The target is an alphaproteobacterial NIF system FeS cluster assembly NifU N-terminal domain-containing protein: MSELYHNRILELAAGIAHLGELQSPEGSALKVSRICGSTVQVSLNLDEAGEVVTQIAVDPKACALGQASTSILSANAIGATIGEIRSARDALSAMLKSGGPPPEGRFWELRHLEPVADYPPRHASTLLAFEAAVAAIEAALAARASV

The starting design is an 85-residue minibinder: GEEELRERLKRLLENGEYEEFERIAKENAIIAHDVYLEVSFKFTRLYKKGKVSKKSLIRHIDFHDKVQDLYRKKLEEEEEEEEED

This is the structural model for those sequences.
């Protein structure tokens, strides 16, 4: 386990940006992992075109790995396209579960979580923030479609 | 009550009394897991402030496997009970 918690992971877990919840967000989602007992709430706003995240807040209740993953999301989400976030979630899942390469681009620091691939019980907690972000994006897009 | 139990569990983790925490968690796995995650969040912030050593943080993080195992076993027991006629 100690190899998993190198200095950068601990720094990320300790420095989560944008902790909290947005007031009246366009999209919000709470993701719960019953298997690992973790939760992450993500709330966000998109730009006028519905393509780029302009604001984000995160509220994790997770182990250090889930905190680090949440930190990577919240520190880099503002200015990200919704496609970049969806791709990051998919790349993270592939890296952990299927031997995929480390994520590149805006969320490149997810590569620091590659050793988690060897710890299946930790996969769900590590993915949860990005799953919540994708769900929050989908909620925001659904709300726009019904107006 | 439950609030007293939660406060006791928090103090045990904060004081590094993992054996006693585990003993109580065996009978209170869901509450103990919830408390563990709350304390884990506080510990990472305290580590950043220099008030908890890296060694103490790693020890706390390594303990998660025990808490997670108890939590998972309790969930399995509850699922089996729900399936009974």
């Amino acid at each position: 386990m100690s190899e998993l918690y190198h200095n950068r992971i601990l720094e990320l877990a300790a420095g989560i940006a944008h902790l909290g919840e947005l007031q009246s967000p366009e999209g919000s989602a709470l993701k719960v992992s019953r298997i690992c007992g973790s939760t992450v709430q993500v709330s966000l706003n998109l730009d006028e075109a519905g393509e780029v995240v302009t604001q984000i807040a995160v509220d994790p209740k997770a182990c250090a790995l889930g905190q680090a993953s949440t930190s990577i999301l919240s520190a880099n989400a503002i200015g990200a396209t919704i496609g970049e976030i969806r791709s990051a979630r998919d790349a993270l899942s592939a890296m952990l579960k299927s031997g995929g390469p480390p994520p590149e681009g805006r969320f490149w620091e997810l590569r620091h979580l590659e050793p988690v691939a060897d710890y299946p019980p930790r996969h769900a907690s590590t993915l949860l923030a990005f799953e919540a972000a994708v769900a929050a994006i989908e909620a925001a897009l659904a709300a726009r479609a019904s107006v | 009550g439950e609030e007293e139990l939660r406060e006791r569990l928090k103090r045990l983790l904060e004081n590094g009394e993992y054996e006693e925490f585990e003993r109580i968690a065996k009978e209170n796995a869901i509450i103990a897991h919830d408390v563990y995650l709350e304390v884990s969040f506080k510990f990472t912030r305290l580590y950043k402030k220099g008030k908890v050593s890296k060694k103490s943080l790693i020890r706390h993080i390594d303990f998660h496997d025990k808490v997670q195992d108890l939590y998972r076993k309790k969930l399995e027991e509850e699922e089996e009970e729900e399936e009974e006629d």

The site includes the target's Tyr5, Leu10, Ala13 and Ala14, a loop from Arg34 to Gly37, a stretch from Lys61 to Gln67, and Arg122. The binder meets it with helices 3 and 4. All structures and binding outcomes here are computed, and none is measured. Each trial alters the incumbent, the best design so far, and its substitutions carry forward only if the variant takes that place.

Is the p.Arg45Phe variant predicted to bind more tightly or more loosely than the starting design? Far more loosely. On binder helix 3, Arg45 hydrogen-bonds to target Gln67 and the backbone of Ala13 and Ala14. Phenylalanine has no side-chain donor and finds no lasting contact, which probably explains the loss.

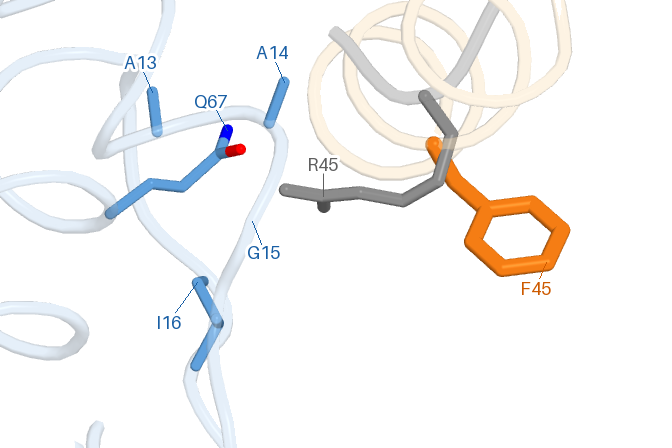
Close-up of p.Arg45Phe, with the old side chain gray, the new one orange, and target residues including Ala13, Ala14 and Gln67 blue. Only one of the repeated predictions is pictured each time, with dashes for its possible hydrogen bonds; the text follows the consensus of the predictions, so the two can differ.

Would p.Asp62Phe hurt the binder's modelled grip? No, it is predicted to improve it, and the variant becomes the incumbent. Asp62 on helix 4 only grazes target Met1 and Ser2, whereas the ring rests against both and reaches Tyr5. That added packing seems to help in this setting.

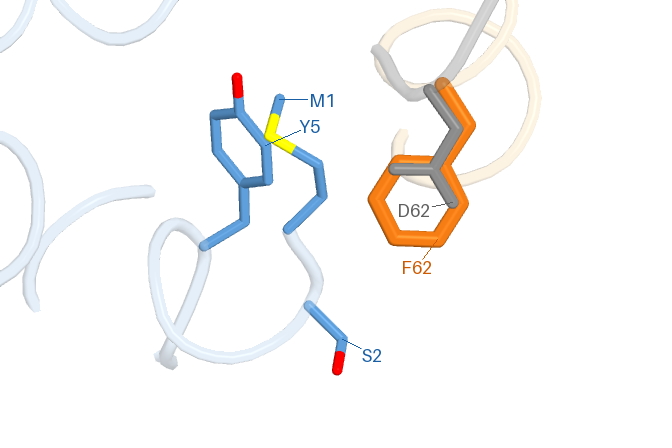
Substitution p.Asp62Phe beside target Met1, Ser2 and Tyr5.

Does p.Leu57Arg with p.His64Arg weaken or strengthen the predicted association? It weakens it greatly. In the incumbent, Leu57 covers target Leu10, and His64 lies against target Cys63 and Arg122. The variant cannot be placed reliably, so its contacts are unknown, though a charge against nonpolar Leu10 is a plausible liability.

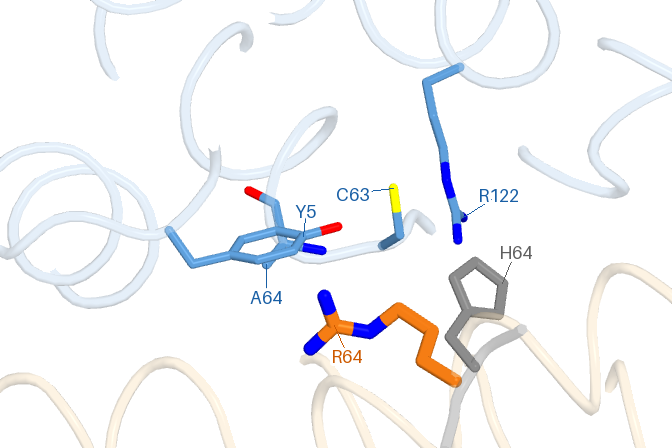
Substitution p.His64Arg, overlaid on the earlier design's pose, near target Cys63 and Arg122.

With p.Thr44Val and p.Phe62Ile, is binding expected to be tighter or looser? Looser. Valine keeps threonine's packing against target Ala13 and Ala14 but lacks the hydroxyl that bonds to Gln67. Isoleucine retains target Ser2 while losing Met1 and Tyr5. Either loss could contribute.

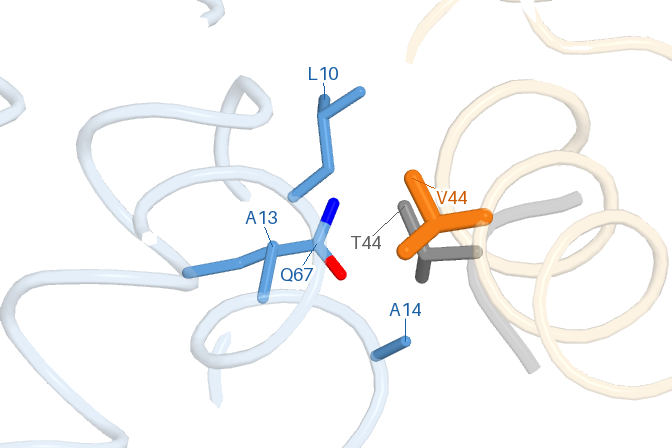
Substitution p.Thr44Val among target Ala13, Ala14 and Gln67.

Would p.Lys48Tyr, p.Lys54Val, p.His64Trp and p.Arg72Leu together hurt the computed grip? Yes, predicted binding is much weaker. The original side chains touch target Ala14, Asn7 and Leu10, Cys63 and Arg122, and Pro121, respectively. Removing three positive charges while adding aromatic bulk leaves no trustworthy model of the complex, and no single culprit can be named.

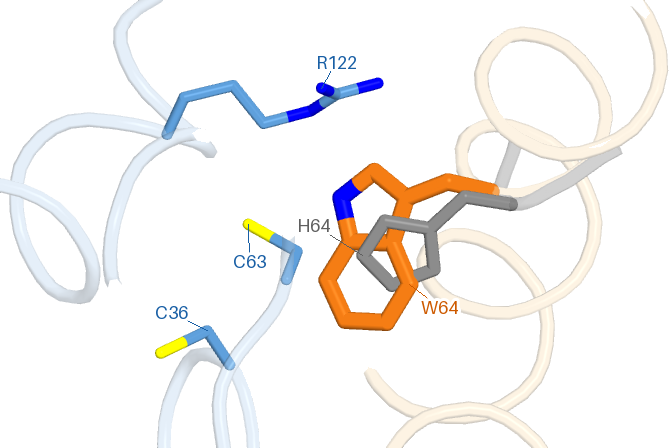
Substitution p.His64Trp with target Cys36, Cys63 and Arg122.

Do p.Arg45Ile and p.Ile61Lys weaken or strengthen the modelled association? They weaken it sharply. Isoleucine cannot supply Arg45's hydrogen bonds to the target backbone, and lysine brings charge to where binder Ile61 nestles against target Tyr5 and Ala64. Both explanations are inferences, since the variant's placement is uncertain.

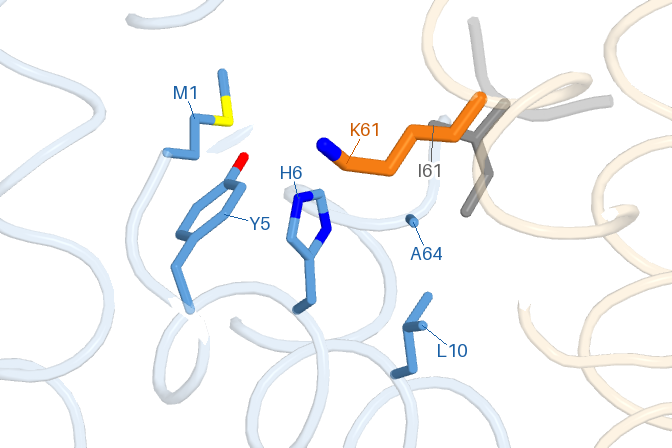
Substitution p.Ile61Lys with target Tyr5, Leu10 and Ala64.

Is a variant with p.Ile61Ala and p.His64Tyr predicted to bind more tightly or more loosely? More tightly, so both substitutions join Phe62 in the incumbent. The small Ala61 gives up target Ala64 but still touches Tyr5, now also bonding to it through the binder backbone. Tyr64 keeps histidine's packing against target Cys63 and Arg122, and trades a hydrogen bond to Arg122 for one to the Cys36 backbone. Shrinking one side chain while lengthening its neighbour may seat helix 4 better, but neither change is tested alone.

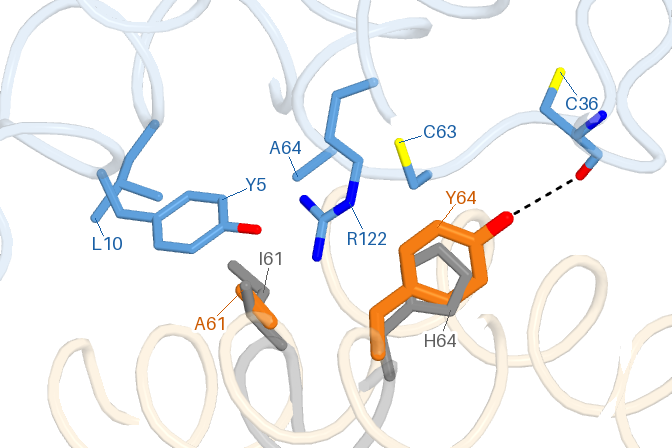
Substitutions p.His64Tyr and p.Ile61Ala among target Tyr5, Cys36, Cys63 and Arg122.

Would p.Asp34Val, p.Phe62Glu, p.Tyr64Glu and p.Gln68Met hurt the predicted grip? No, it should hold steady, and the incumbent stays. Val34 loses the salt bridge to target Lys61, while Glu64 gains one to target Arg122. Glu62 still touches target Tyr5, and Met68 replaces glutamine's hydrogen bonds with packing against target Cys36 and Pro121. Gains and losses may cancel.

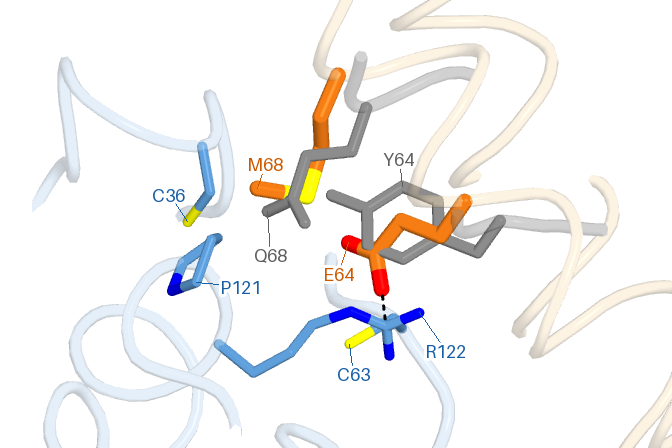
Substitutions p.Tyr64Glu and p.Gln68Met near target Cys36, Pro121 and Arg122.

Does p.Ser40Trp with p.Asp65Trp weaken or strengthen the computed association? It weakens it. Trp40 spreads over target Cys63, Ala64 and Gln67, and Trp65 over target Met1, Leu4, Tyr119 and Arg122. However, Asp65's salt bridge to Arg122 disappears, and binder Thr44 loses target Ala13 and Gln67. The large rings apparently displace more useful interactions than they add.

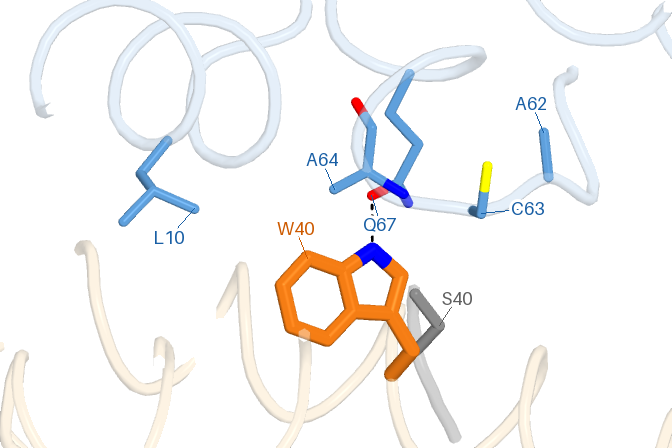
Substitution p.Ser40Trp beside target Cys63, Ala64 and Gln67.

Do p.Phe62Asp and p.Gln68His make predicted binding tighter or looser? Neither; it stays about level. Asp62 leaves target Tyr5 but bonds to the Ser2 backbone. His68 exchanges bonds to target Pro121 and Arg122 for one to the Ile35 backbone, and leans on Cys36 and Pro121. These gains may offset the missing phenylalanine.

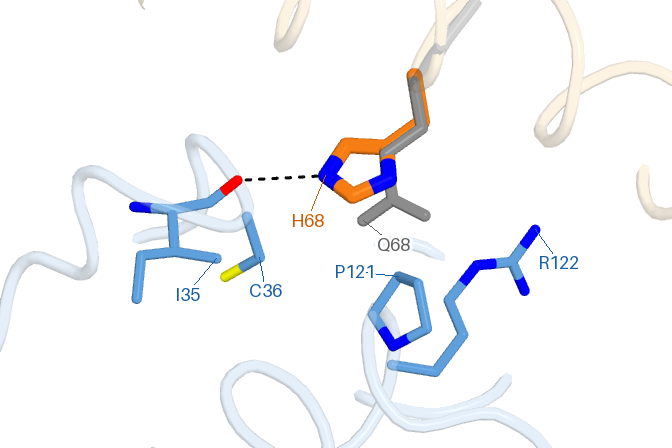
Substitution p.Gln68His with target Ile35, Cys36, Pro121 and Arg122.

Would p.Tyr64Arg hurt the modelled grip? Yes, it is expected to weaken binding. Arginine still lies against target Cys63 and Arg122, but bonds to Ser38 instead of the Cys36 backbone. Binder Tyr71 also loses its bond to the backbone of target Arg34. A poorer hold on that loop is a likely cause.

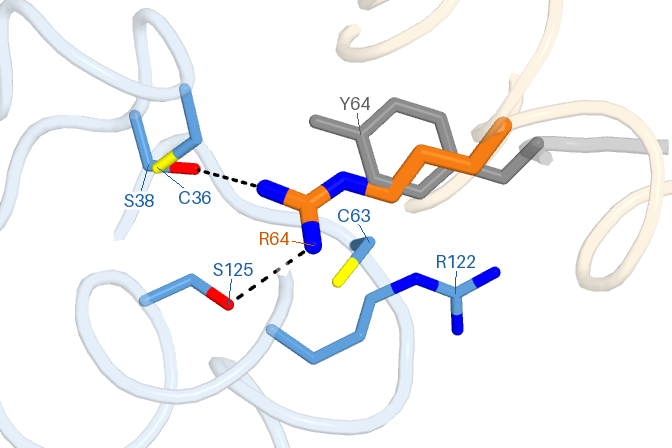
Substitution p.Tyr64Arg among target Cys36, Ser38, Cys63 and Arg122.

Do p.His33Asn, p.Leu37Glu, p.Phe41Tyr and p.Tyr64Glu weaken or strengthen the predicted association? They weaken it severely. Asn33 keeps the bond to target Cys36, Tyr41 still covers target Leu19, and Glu64 pairs with target Arg122. Glu37, though, shifts toward target Ser38, abandoning leucine's packing against Lys61 and Cys63. Charge at this nonpolar contact is a reasonable suspect, although the trial does not isolate it.

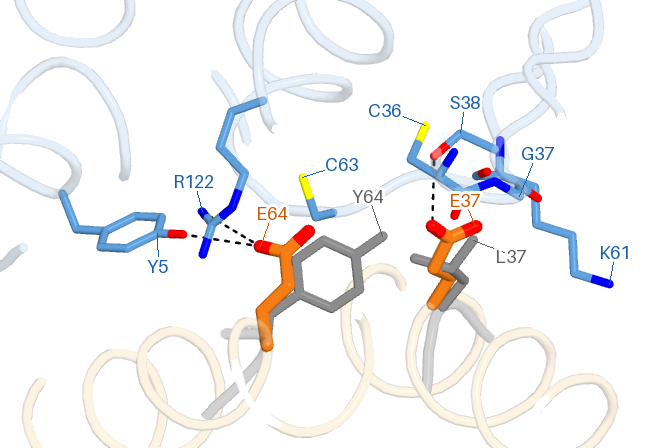
Substitutions p.Leu37Glu and p.Tyr64Glu near target Ser38, Lys61, Cys63 and Arg122.

Is the p.Lys54Glu variant expected to bind more tightly or more loosely? Neither; it is predicted to bind about as well. This helix 4 position loses its hydrogen bond to target Asn7 but stays against Leu10, suggesting that neither the bond nor the positive charge matters much.

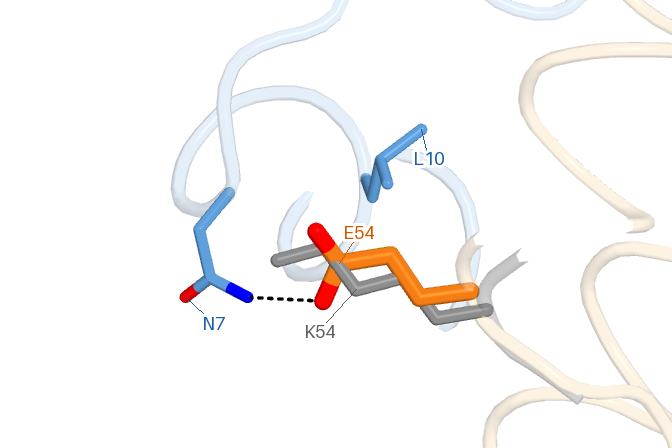
Substitution p.Lys54Glu beside target Asn7 and Leu10.

Would p.Ala29Pro hurt the computed grip? No, predicted binding holds steady. Neither residue makes lasting contact with the target, and this part of helix 3 appears to tolerate proline's restricted backbone.

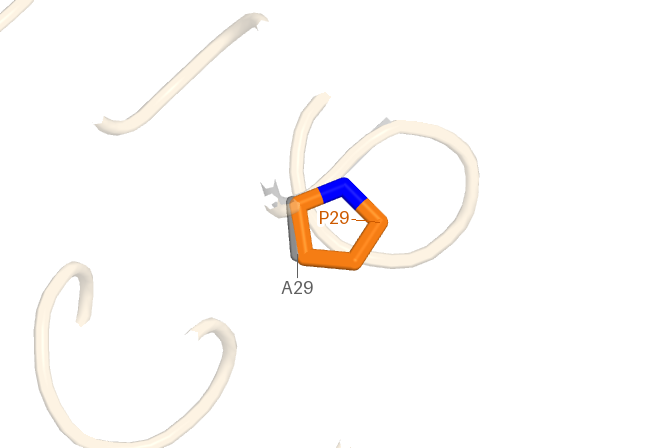
Substitution p.Ala29Pro, with no target residue near enough to draw.

Does p.Asp34Ser weaken or strengthen the modelled association? It does neither. Serine gives up the salt bridge from helix 3 to target Lys61 and puts nothing in its place, so that charge pair seems dispensable.

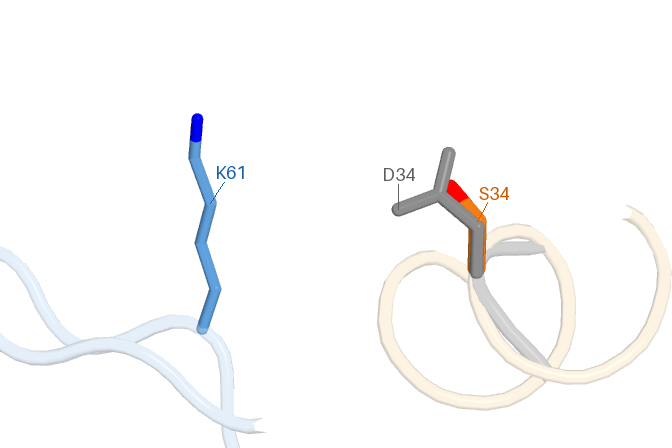
Substitution p.Asp34Ser near target Lys61.

With p.His33Asn alone, is predicted binding tighter or looser? It is about the same. Asparagine preserves histidine's hydrogen bond to the backbone of target Cys36 but loses the packing against Gly37. Another bond to that backbone passes from binder Tyr64 to Gln68, perhaps leaving the loop equally well held.

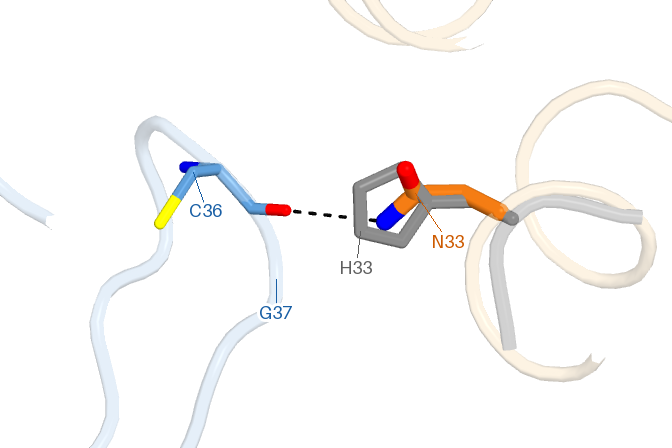
Substitution p.His33Asn beside target Cys36 and Gly37.

Would p.His33Arg with p.Tyr71Glu hurt the predicted grip? Yes, badly. Arg33 touches target Cys36 and Gly37 without histidine's backbone bond. Glu71 loses tyrosine's packing on those residues and its bond to the backbone of target Arg34, from which binder Leu75 also parts. Releasing this loop from both helices probably accounts for the drop.

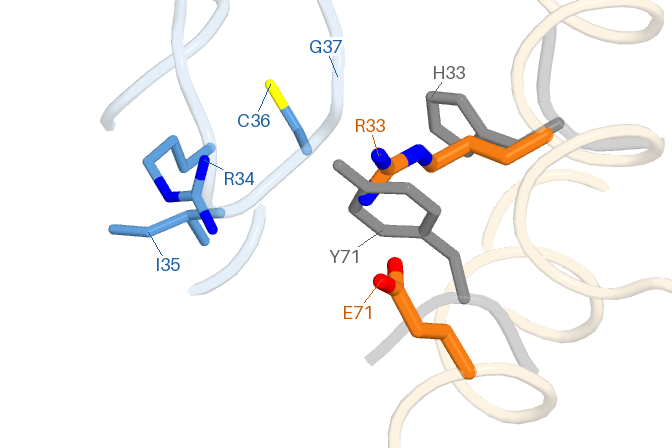
Substitutions p.His33Arg and p.Tyr71Glu around target Arg34, Ile35, Cys36 and Gly37.

Do p.His33Asn, p.Tyr64Arg, p.Glu78Ile and p.Glu79Asp weaken or strengthen the computed association? They strengthen it, and all four enter the incumbent. On helix 4, Asp79 forms a salt bridge to target Arg34 that Glu79 lacks, while Ile78 makes no lasting contact. Binder Asn33 and Arg64 both bond to the backbone of target Cys36, although Arg64 sits near the like charge of target Arg122. Since p.His33Asn alone is neutral and p.Tyr64Arg alone is unfavourable, the gain may come from the new bridge or from the combination.

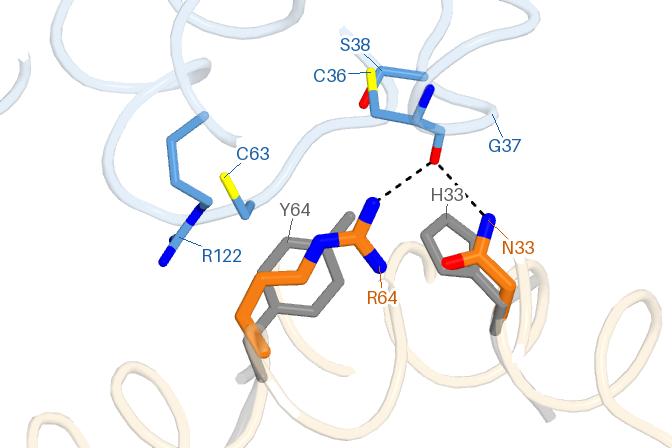
Substitutions p.Tyr64Arg and p.His33Asn among target Cys36, Gly37, Cys63 and Arg122.

Is a variant with p.Ser40Met, p.Phe41Tyr, p.Phe62Glu and p.Gln68Glu predicted to bind more tightly or more loosely? Neither, so the incumbent stays. Met40 trades hydrogen bonding to target Gln67 for packing against Cys63 and Ala64, and Tyr41 remains on target Leu19. Glu62 bonds to the backbone of target Ser2, and Glu68 leaves target Cys36 to pair with Arg122. The exchanges appear to balance.

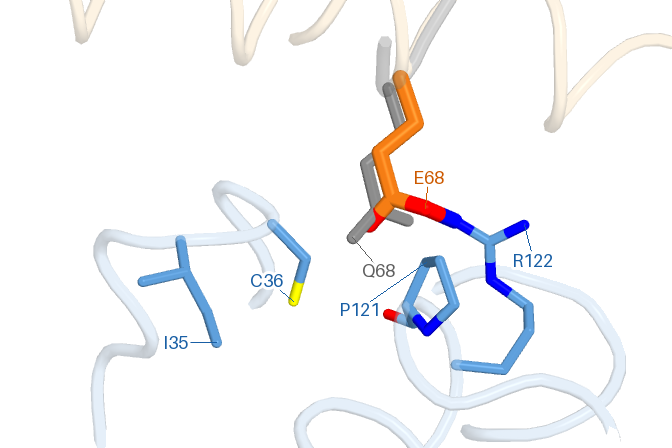
Substitution p.Gln68Glu near target Cys36, Pro121 and Arg122.

The best design overall carries p.His33Asn, p.Ile61Ala, p.Asp62Phe, p.His64Arg, p.Glu78Ile and p.Glu79Asp. Its interface is modelled with confidence, and it is predicted to bind far better than the start.

Its sequence is: GEEELRERLKRLLENGEYEEFERIAKENAIIANDVYLEVSFKFTRLYKKGKVSKKSLIRHAFFRDKVQDLYRKKLEEIDEEEEED

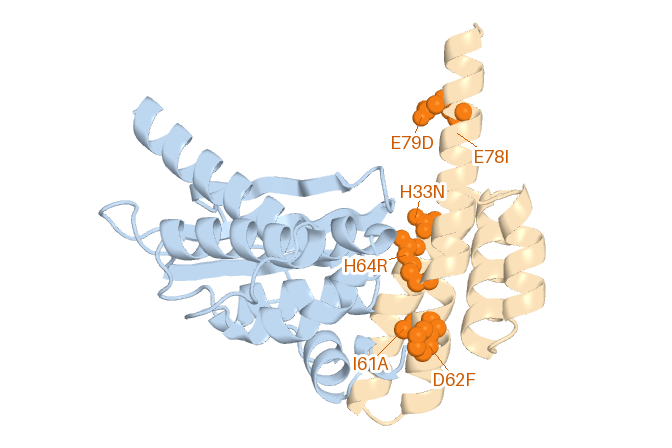
The final complex, with the target pale blue, the binder pale orange, and side chains that differ from the start as orange spheres.

The predictions favor a binder that holds the backbone of the target's Arg34 to Gly37 loop. That means histidine or asparagine at binder position 33, tyrosine at 71, and a side chain at 64 that lies against target Cys63 and Arg122, preferably also bonding to Cys36. Tyrosine does this alongside binder Ala61, whereas arginine does so only with further substitutions. Binder Asp65 and Asp79 complement target Arg122 and Arg34.

Elsewhere on the binder, the models favor hydrogen-bonding side chains at Arg45 and Thr44, and nonpolar ones at Leu37, Leu57 and Ala61. Phe62 helps when introduced alone, though acidic residues match it in some combinations. Positions 29, 34 and 54 tolerate the single substitutions tried.

The clearest thing to avoid is replacing Arg45 with a nonpolar ring. Combined trials also argue, less directly, against charge at binder positions 37, 57, 61 and 71, and against tryptophans at 40 and 65, where touching more of the target still yields weaker predicted binding.